Interviewer: A tryptophan on a helix stands out in this site on ribosome-binding factor A from Candidatus Liptonbacteria. The binder is an antibody Fv.

The target sequence is: MQFFRKERVESLIQKELGEMLRRDFNFESVLVTITSTEVNKKLDNAKVGISTIPSEKGAAVLKKLKSAEKNINWHLLRKINIKPMPHVSFFYDFGPENSSAVEKALIGK

The starting design is: VH: EVQLVQSGAEVKKPGASVKVSCKASGYQAFKHRRYWVRQAPGQGLEWIGEILPHYKLKNFNEKFKSRATLTVDTSTSTAYLELSSLRSEDTAVYYCARTDDNIYWGQGTLVTVSS VL: DIQMTQSPSSLSASVGDRVTITCKASQNLLFLPAWFQQKPGKAPKGLIRSNTYLASGVPSRFSGSGSGTDFTLTISSLQPEDFATYYCQQEDPGNDTFGQGTKVEIK

In silico complex, binder last:
Amino acid sequence: MQFFRKERVESLIQKELGEMLRRDFNFESVLVTITSTEVNKKLDNAKVGISTIPSEKGAAVLKKLKSAEKNINWHLLRKINIKPMPHVSFFYDFGPENSSAVEKALIGK
Amino acid sequence: EVQLVQSGAEVKKPGASVKVSCKASGYQAFKHRRYWVRQAPGQGLEWIGEILPHYKLKNFNEKFKSRATLTVDTSTSTAYLELSSLRSEDTAVYYCARTDDNIYWGQGTLVTVSS
Amino acid sequence: DIQMTQSPSSLSASVGDRVTITCKASQNLLFLPAWFQQKPGKAPKGLIRSNTYLASGVPSRFSGSGSGTDFTLTISSLQPEDFATYYCQQEDPGNDTFGQGTKVEIK
Repeated sequence: MQFFRKERVESLIQKELGEMLRRDFNFESVLVTITSTEVNKKLDNAKVGISTIPSEKGAAVLKKLKSAEKNINWHLLRKINIKPMPHVSFFYDFGPENSSAVEKALIGK
Repeated sequence: EVQLVQSGAEVKKPGASVKVSCKASGYQAFKHRRYWVRQAPGQGLEWIGEILPHYKLKNFNEKFKSRATLTVDTSTSTAYLELSSLRSEDTAVYYCARTDDNIYWGQGTLVTVSS
Repeated sequence: DIQMTQSPSSLSASVGDRVTITCKASQNLLFLPAWFQQKPGKAPKGLIRSNTYLASGVPSRFSGSGSGTDFTLTISSLQPEDFATYYCQQEDPGNDTFGQGTKVEIK
């Protein structure tokens, strides 16, 4: 039942936080997508990668998420009843943008 | 199926304390967030604070932080709000609420503070 | 902290009317607001969560919209049972704040 605790916690955070970012957040017309969720071995920290559509909004969204990190983690505690609950922190995933930029450069030639 | 039943009306003098109970029924009721709201006669809703029973963590409206105590007895699924140093402006109906994907409210508890 | 200002404070309308209630936040909200209904002598009842998601059992004539600082509750065709006071609520930065309420009276 408790096998693969790290992966189960990662799945739960990704599910609940992803739903929160899509449904509960006031990002106006920006789509925010979770690209990765990595919980450490101690289960006390979760690093969450995000991307945005449109991509030019990414820096602003990341800044907003980081400034609200304490509030977001409090809202996760409201919804997720696990102990310990990893502290979620955010970083921007440039993977989608890098792929698009490479593709545009190739086409423009 | 989810019910929040609050304790009965109270009459208090200024300077006293009051302790309002809120018993929840339902699946795993002892784990769910509880929060408290009050409504003075003829006035709007005012948020007091919340407790996360699973974590024993609390968050308060700054207005009440020094006078309010929130607790939960998980064995009975009963949340408590204690408000000390009562004043006449604390006269209100006090509501408890439970939230998950839905919001459930208790029936309210009238607390009257008068000399 | 964030202030929520509702308008109008009261209104009078006929059955079948489209009713619009607005709620303005003093700054951009991170979390989308909720809407509550309260009838005289009763506890509040959740109508809408996260701006647009109707609570269970809430009729589809209720809807929420808006973004940034400006949010709207709409009743597309007012019914006799919709006579009540309506409140918006925000919870950013984790201190929940209600609007002052809008009383809807049926002519």

How should I read the steps?

Designer: However plausible they look, the structures and binding effects are predictions, not measurements. Each step is compared with the parent sequence, the best design so far. Numbering is sequential along each chain. Binder residues carry VH or VL, and all others belong to the target.

Interviewer: Do VH leucine 57 to isoleucine and VL leucine 30 to valine together reduce binding?

Designer: Yes, they reduce predicted binding, so the starting design stays. VH Ile57 still rests against Trp74. The shorter VL Val30 keeps Phe25 and Ala68 but loses Lys64 and a backbone hydrogen bond with Asn26. That may be the cost, though neither mutation is tested alone.

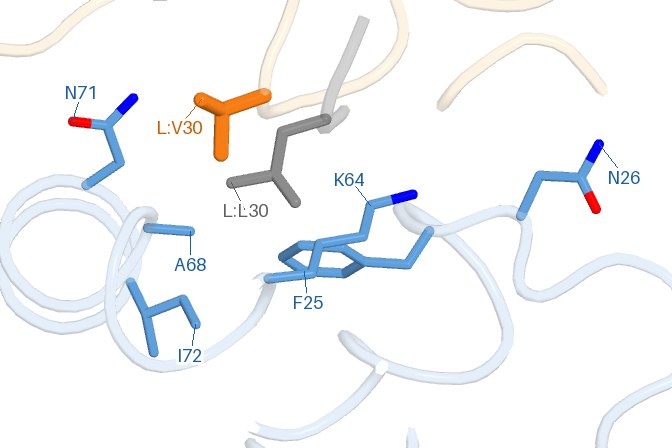
VL leucine 30 to valine, with the old side chain gray, the new one orange, and target residues including Phe25, Lys64 and Ala68 blue. Throughout, dashed lines are the polar contacts of just the one model drawn; only those that persist from model to model count as bonds in the text.

Interviewer: Is VH histidine 54 to phenylalanine harmful or helpful to the complex?

Designer: Helpful in the prediction, and it enters the parent sequence. The histidine's hydrogen bond to the Asn81 backbone goes, but phenylalanine lies along Asn81, Ile82 and Lys83, keeping the backbone bond to Lys83. Broader packing seems to suit this target loop.

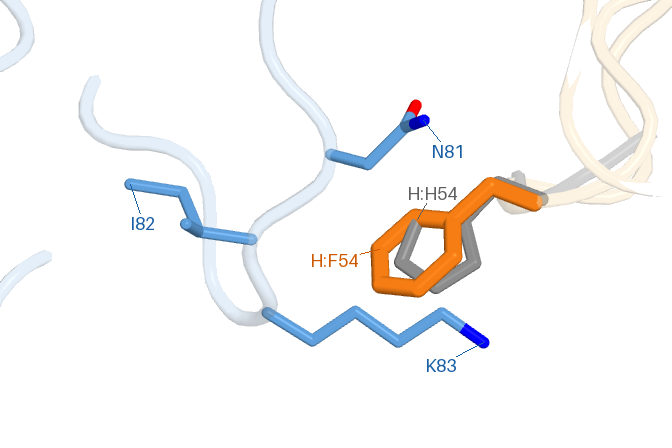
VH histidine 54 to phenylalanine, beside target Asn81, Ile82 and Lys83.

Interviewer: Could VH tyrosine 55 to alanine give the binder a tighter hold?

Designer: No, the predicted hold is far looser. The tyrosine touches Leu77, Met85 and the stretch from Ile80 to Lys83, and hydrogen-bonds to the Ile80 and Ile82 backbones. The variant cannot be placed reliably, but a methyl group presumably replaces little of that.

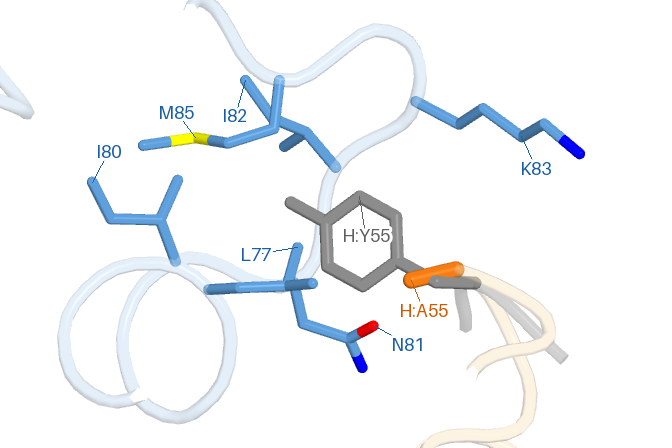
VH tyrosine 55 to alanine, with target Leu77, Ile80, Ile82 and Met85.

Interviewer: Does pairing VH tyrosine 55 to phenylalanine with VL phenylalanine 31 to tyrosine reduce binding?

Designer: No, predicted binding holds, and the parent sequence stays. VH Phe55 keeps most of the packing without the hydroxyl's hydrogen bonds. VL Tyr31 gains a hydrogen bond to Asn71 but loses Met20 and Ile72. The effects could each be small, or they could cancel.

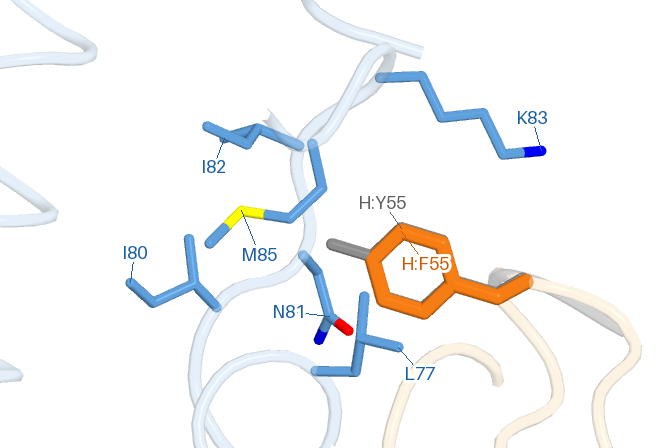
VH tyrosine 55 to phenylalanine, among target Leu77, Ile80, Lys83 and Met85.

Interviewer: Does VL leucine 30 to aspartate harm or help the complex?

Designer: It is predicted to help and is carried forward. Aspartate gives up Phe25 and Lys64, stays against Ala68 and hydrogen-bonds to Asn71. A polar partner for that helix residue apparently outweighs the lost packing, even as VL Glu91 loses its salt bridge to Arg78.

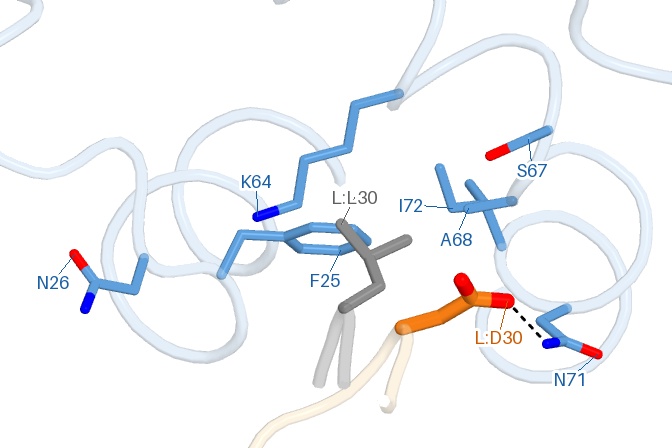
VL leucine 30 to aspartate, near target Phe25, Lys64, Ala68 and Asn71.

Interviewer: Could VH arginine 33 to phenylalanine tighten the hold?

Designer: No, the modelled hold is looser. Both side chains lie against Arg78, and phenylalanine removes a close approach between positive charges. That sounds favorable, so these contacts do not explain the decline.

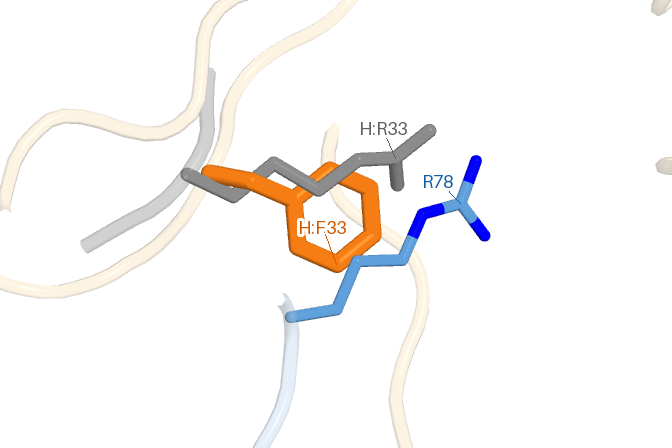
VH arginine 33 to phenylalanine, next to target Arg78.

Interviewer: Does VL phenylalanine 31 to leucine reduce binding?

Designer: No, computed binding is about the same, and the mutation is not kept. Leucine retains Asp24, Phe25, Asn71 and His75 but no longer reaches Met20 or Ile72. A smaller hydrophobic side chain seems adequate here.

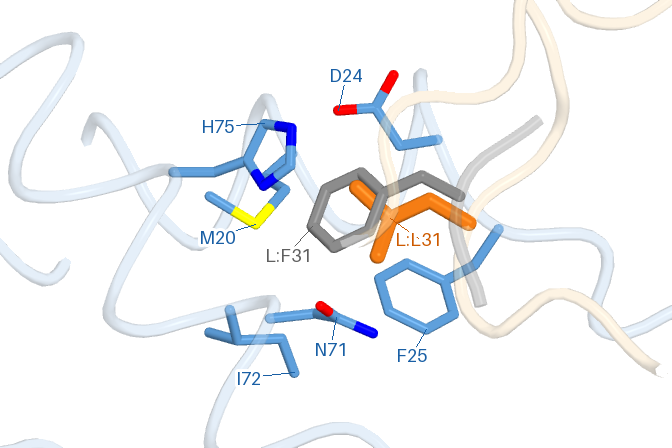
VL phenylalanine 31 to leucine, among target Met20, Phe25, Ile72 and His75.

Interviewer: Is VL serine 50 to isoleucine harmful or helpful?

Designer: Very harmful, by prediction. Serine hydrogen-bonds to Asp24, whereas isoleucine only presses against it and Arg23. The binder shifts, and VH Glu50 and VH Leu52 lose Trp74. A bulky, branched group at this polar spot probably disturbs the fit of both chains.

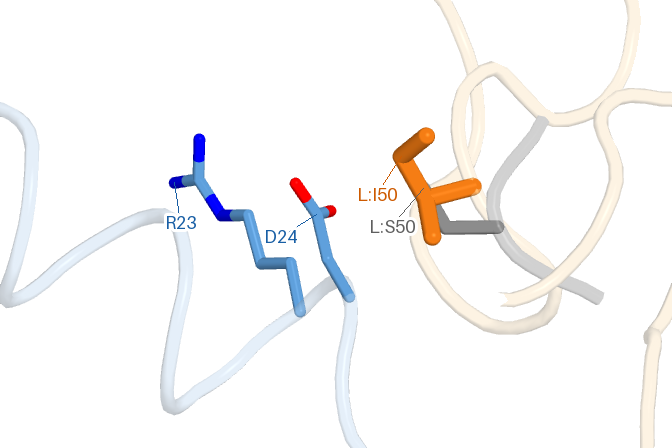
VL serine 50 to isoleucine, beside target Arg23 and Asp24.

Interviewer: Could VH arginine 33 to phenylalanine with VH leucine 52 to asparagine give a tighter hold?

Designer: No, a looser hold is predicted. VH Leu52 covers Trp74, Leu77 and Arg78, while asparagine merely grazes Leu77. VH Phe33 takes over that surface, apparently without compensating. Since the phenylalanine is also unfavorable alone, the asparagine's share is unclear.

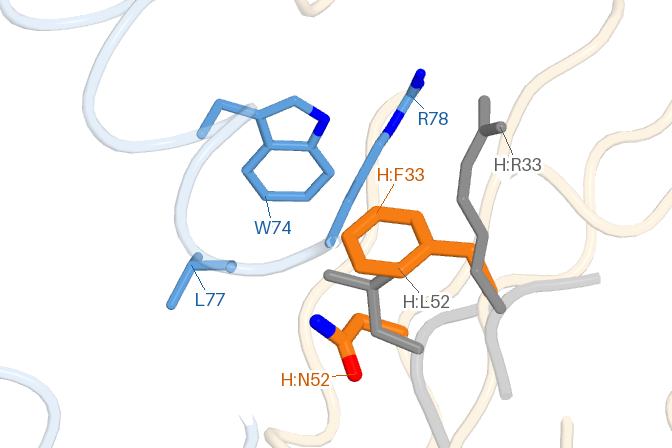
VH arginine 33 to phenylalanine and VH leucine 52 to asparagine, with target Trp74, Leu77 and Arg78.

Interviewer: Does VH tyrosine 55 to lysine reduce binding?

Designer: Yes, predicted binding falls sharply. Lysine hydrogen-bonds to the Leu77 and Ile80 backbones, but its packing shrinks to Leu77 alone. Hydrogen bonds from a slender, flexible chain seem a poor substitute for the ring's broad surface.

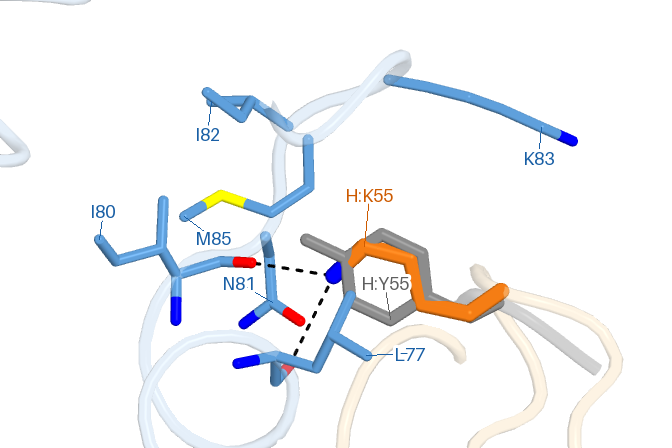
VH tyrosine 55 to lysine, near target Leu77, Ile80, Lys83 and Met85.

Interviewer: Are VL phenylalanine 31 to lysine and VL tyrosine 53 to aspartate harmful or helpful together?

Designer: Very harmful in the prediction, with no dependable structure for the complex. In the parent sequence, VL Phe31 occupies a largely hydrophobic patch and VL Tyr53 leans on Arg23. Burying a lysine could be costly, but this step cannot separate the mutations.

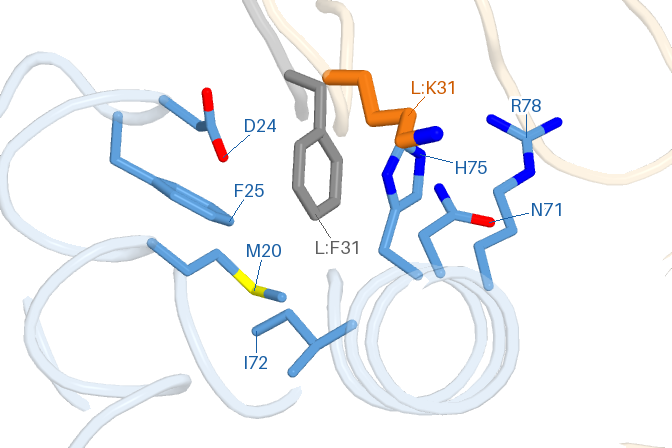
VL phenylalanine 31 to lysine, overlaid on the earlier design's pose, with target Met20, Phe25, Ile72 and His75.

Interviewer: Could VH arginine 33 to phenylalanine plus VL phenylalanine 31 to tyrosine tighten the hold?

Designer: No, the computed hold is far looser, and the new contacts are too uncertain to describe. The original residues meet Arg78 and the Phe25 patch, respectively. VL Tyr31 is tolerated in a different pairing, so disturbing both regions at once may be the problem.

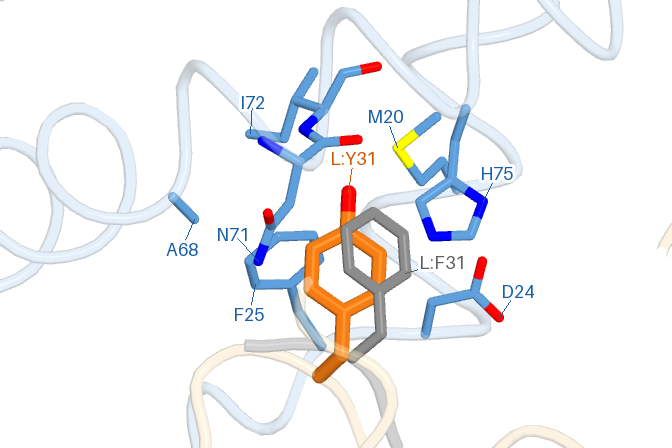
VL phenylalanine 31 to tyrosine, with target Met20, Phe25, Asn71 and His75.

Interviewer: Does VL leucine 32 to tryptophan reduce binding?

Designer: No, predicted binding holds. Tryptophan keeps the backbone hydrogen bond with Asp24 and the packing along Asp24, Phe25 and Asn26, and adds a bond to the Phe25 backbone. The extra contact brings no clear benefit, so leucine stays.

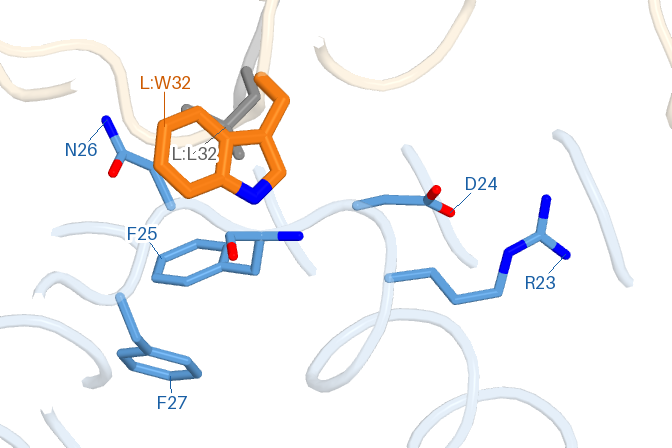
VL leucine 32 to tryptophan, alongside target Asp24, Phe25 and Asn26.

Interviewer: Is VH tyrosine 55 to aspartate harmful or helpful?

Designer: It is predicted to be very harmful, and no trustworthy arrangement emerges. A short, charged side chain probably cannot cover Leu77, Ile82 and Met85 as the ring does, and it is costly to remove from water.

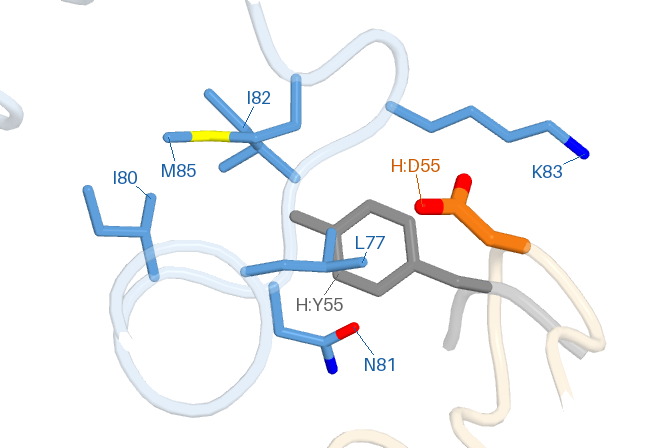
VH tyrosine 55 to aspartate, with target Leu77, Ile80, Ile82 and Met85.

Interviewer: Could VL phenylalanine 31 to glutamine give a tighter hold?

Designer: No, a far looser one is expected, and the binder's placement is uncertain. Leucine is tolerated here at a similar size, which suggests that glutamine is too polar for the patch around Met20, Phe25 and Ile72.

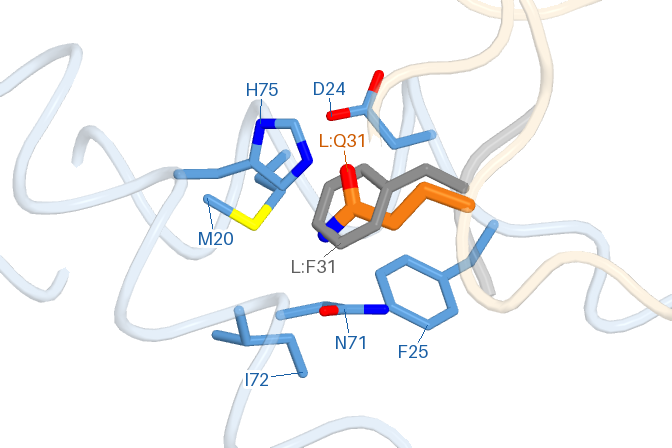
VL phenylalanine 31 to glutamine, with target Met20, Phe25, Ile72 and His75.

Interviewer: Do VH isoleucine 103 to tyrosine and VL glutamate 91 to aspartate reduce binding?

Designer: No, they increase predicted binding, and both join the parent sequence. VL Glu91 makes a backbone hydrogen bond to His75, whereas VL Asp91 forms a salt bridge with Arg78 as VL Asp96 loses its own. VL residues 28 to 30 also gain hydrogen bonds to Asn26. VH position 103 has no consistent target contact before or after, but it could act indirectly, so the credit belongs to the pair.

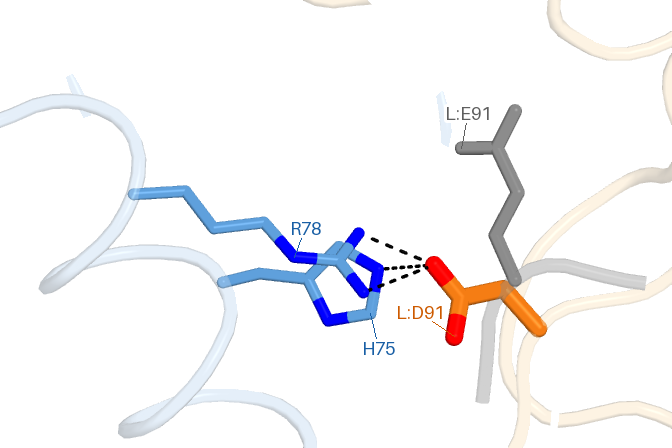
VL glutamate 91 to aspartate, near target His75 and Arg78.

Interviewer: Is VL leucine 29 to asparagine harmful or helpful?

Designer: Neither; it is roughly neutral in the prediction and is not kept. Both residues hydrogen-bond to Asn26 through their own backbone, which probably explains why the swap matters little.

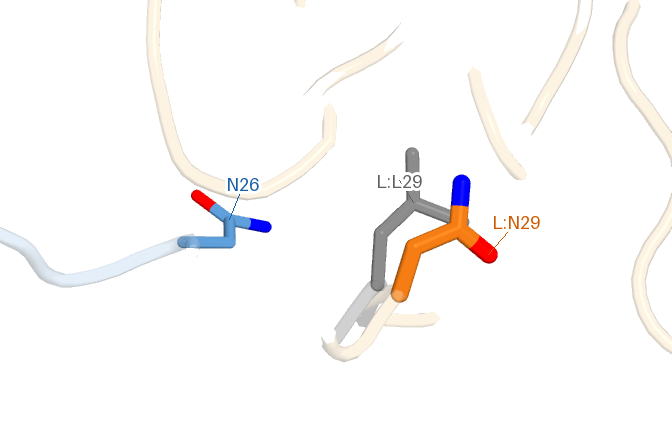
VL leucine 29 to asparagine, beside target Asn26.

Interviewer: Could VL leucine 32 to alanine tighten the hold?

Designer: No, the modelled hold is far looser. Alanine only brushes Asp24, losing the backbone hydrogen bond there and the packing on Phe25 and Asn26. Since tryptophan preserves those contacts, side-chain bulk may help seat the backbone against this loop.

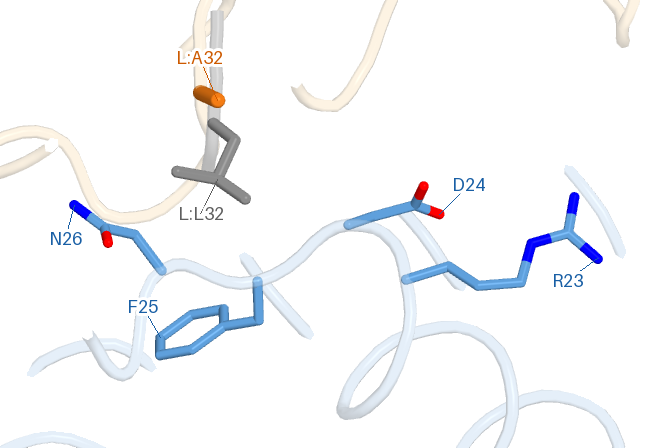
VL leucine 32 to alanine, alongside target Asp24, Phe25 and Asn26.

Interviewer: Which design comes out best overall?

Designer: The one combining VH histidine 54 to phenylalanine, VH isoleucine 103 to tyrosine, VL leucine 30 to aspartate and VL glutamate 91 to aspartate. It is predicted to bind far better than the start, with a confidently modelled interface.

Its sequence is: VH: EVQLVQSGAEVKKPGASVKVSCKASGYQAFKHRRYWVRQAPGQGLEWIGEILPFYKLKNFNEKFKSRATLTVDTSTSTAYLELSSLRSEDTAVYYCARTDDNYYWGQGTLVTVSS VL: DIQMTQSPSSLSASVGDRVTITCKASQNLDFLPAWFQQKPGKAPKGLIRSNTYLASGVPSRFSGSGSGTDFTLTISSLQPEDFATYYCQQDDPGNDTFGQGTKVEIK

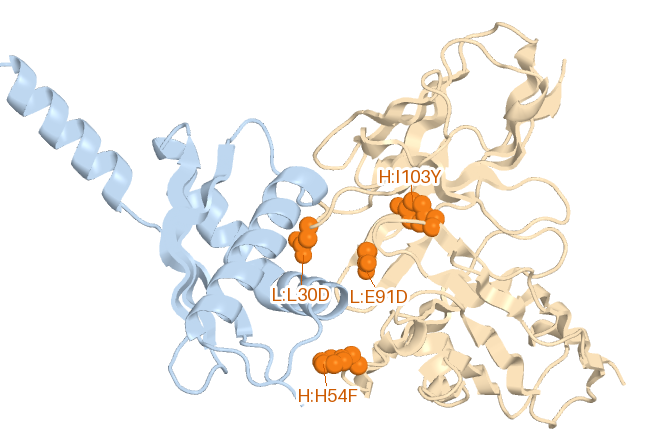
The whole final complex, with the target pale blue, the binder pale orange and side chains that differ from the start as orange spheres.

Interviewer: What does this target want from a binder?

Designer: The predictions favor an aromatic ring at VH 55 against Leu77 and the loop from Ile80 to Met85, with phenylalanine beside it at VH 54. Around Phe25, they favor a hydrophobic residue at VL 31 and a bulky one at VL 32.

Among polar contacts, they favor aspartate at VL 30 for Asn71 and serine at VL 50 for Asp24. Aspartate at VL 91, facing Arg78, is supported only together with tyrosine at VH 103. Near Trp74 and Arg78, the favored design retains VH Arg33, VH Glu50 and VH Leu52.

They argue against alanine or charged residues at VH 55, strongly polar side chains at VL 31, trimming VL 32 to alanine, and hydrophobic bulk at VL 50. They also disfavor phenylalanine at VH 33, even though it removes an apparent charge clash.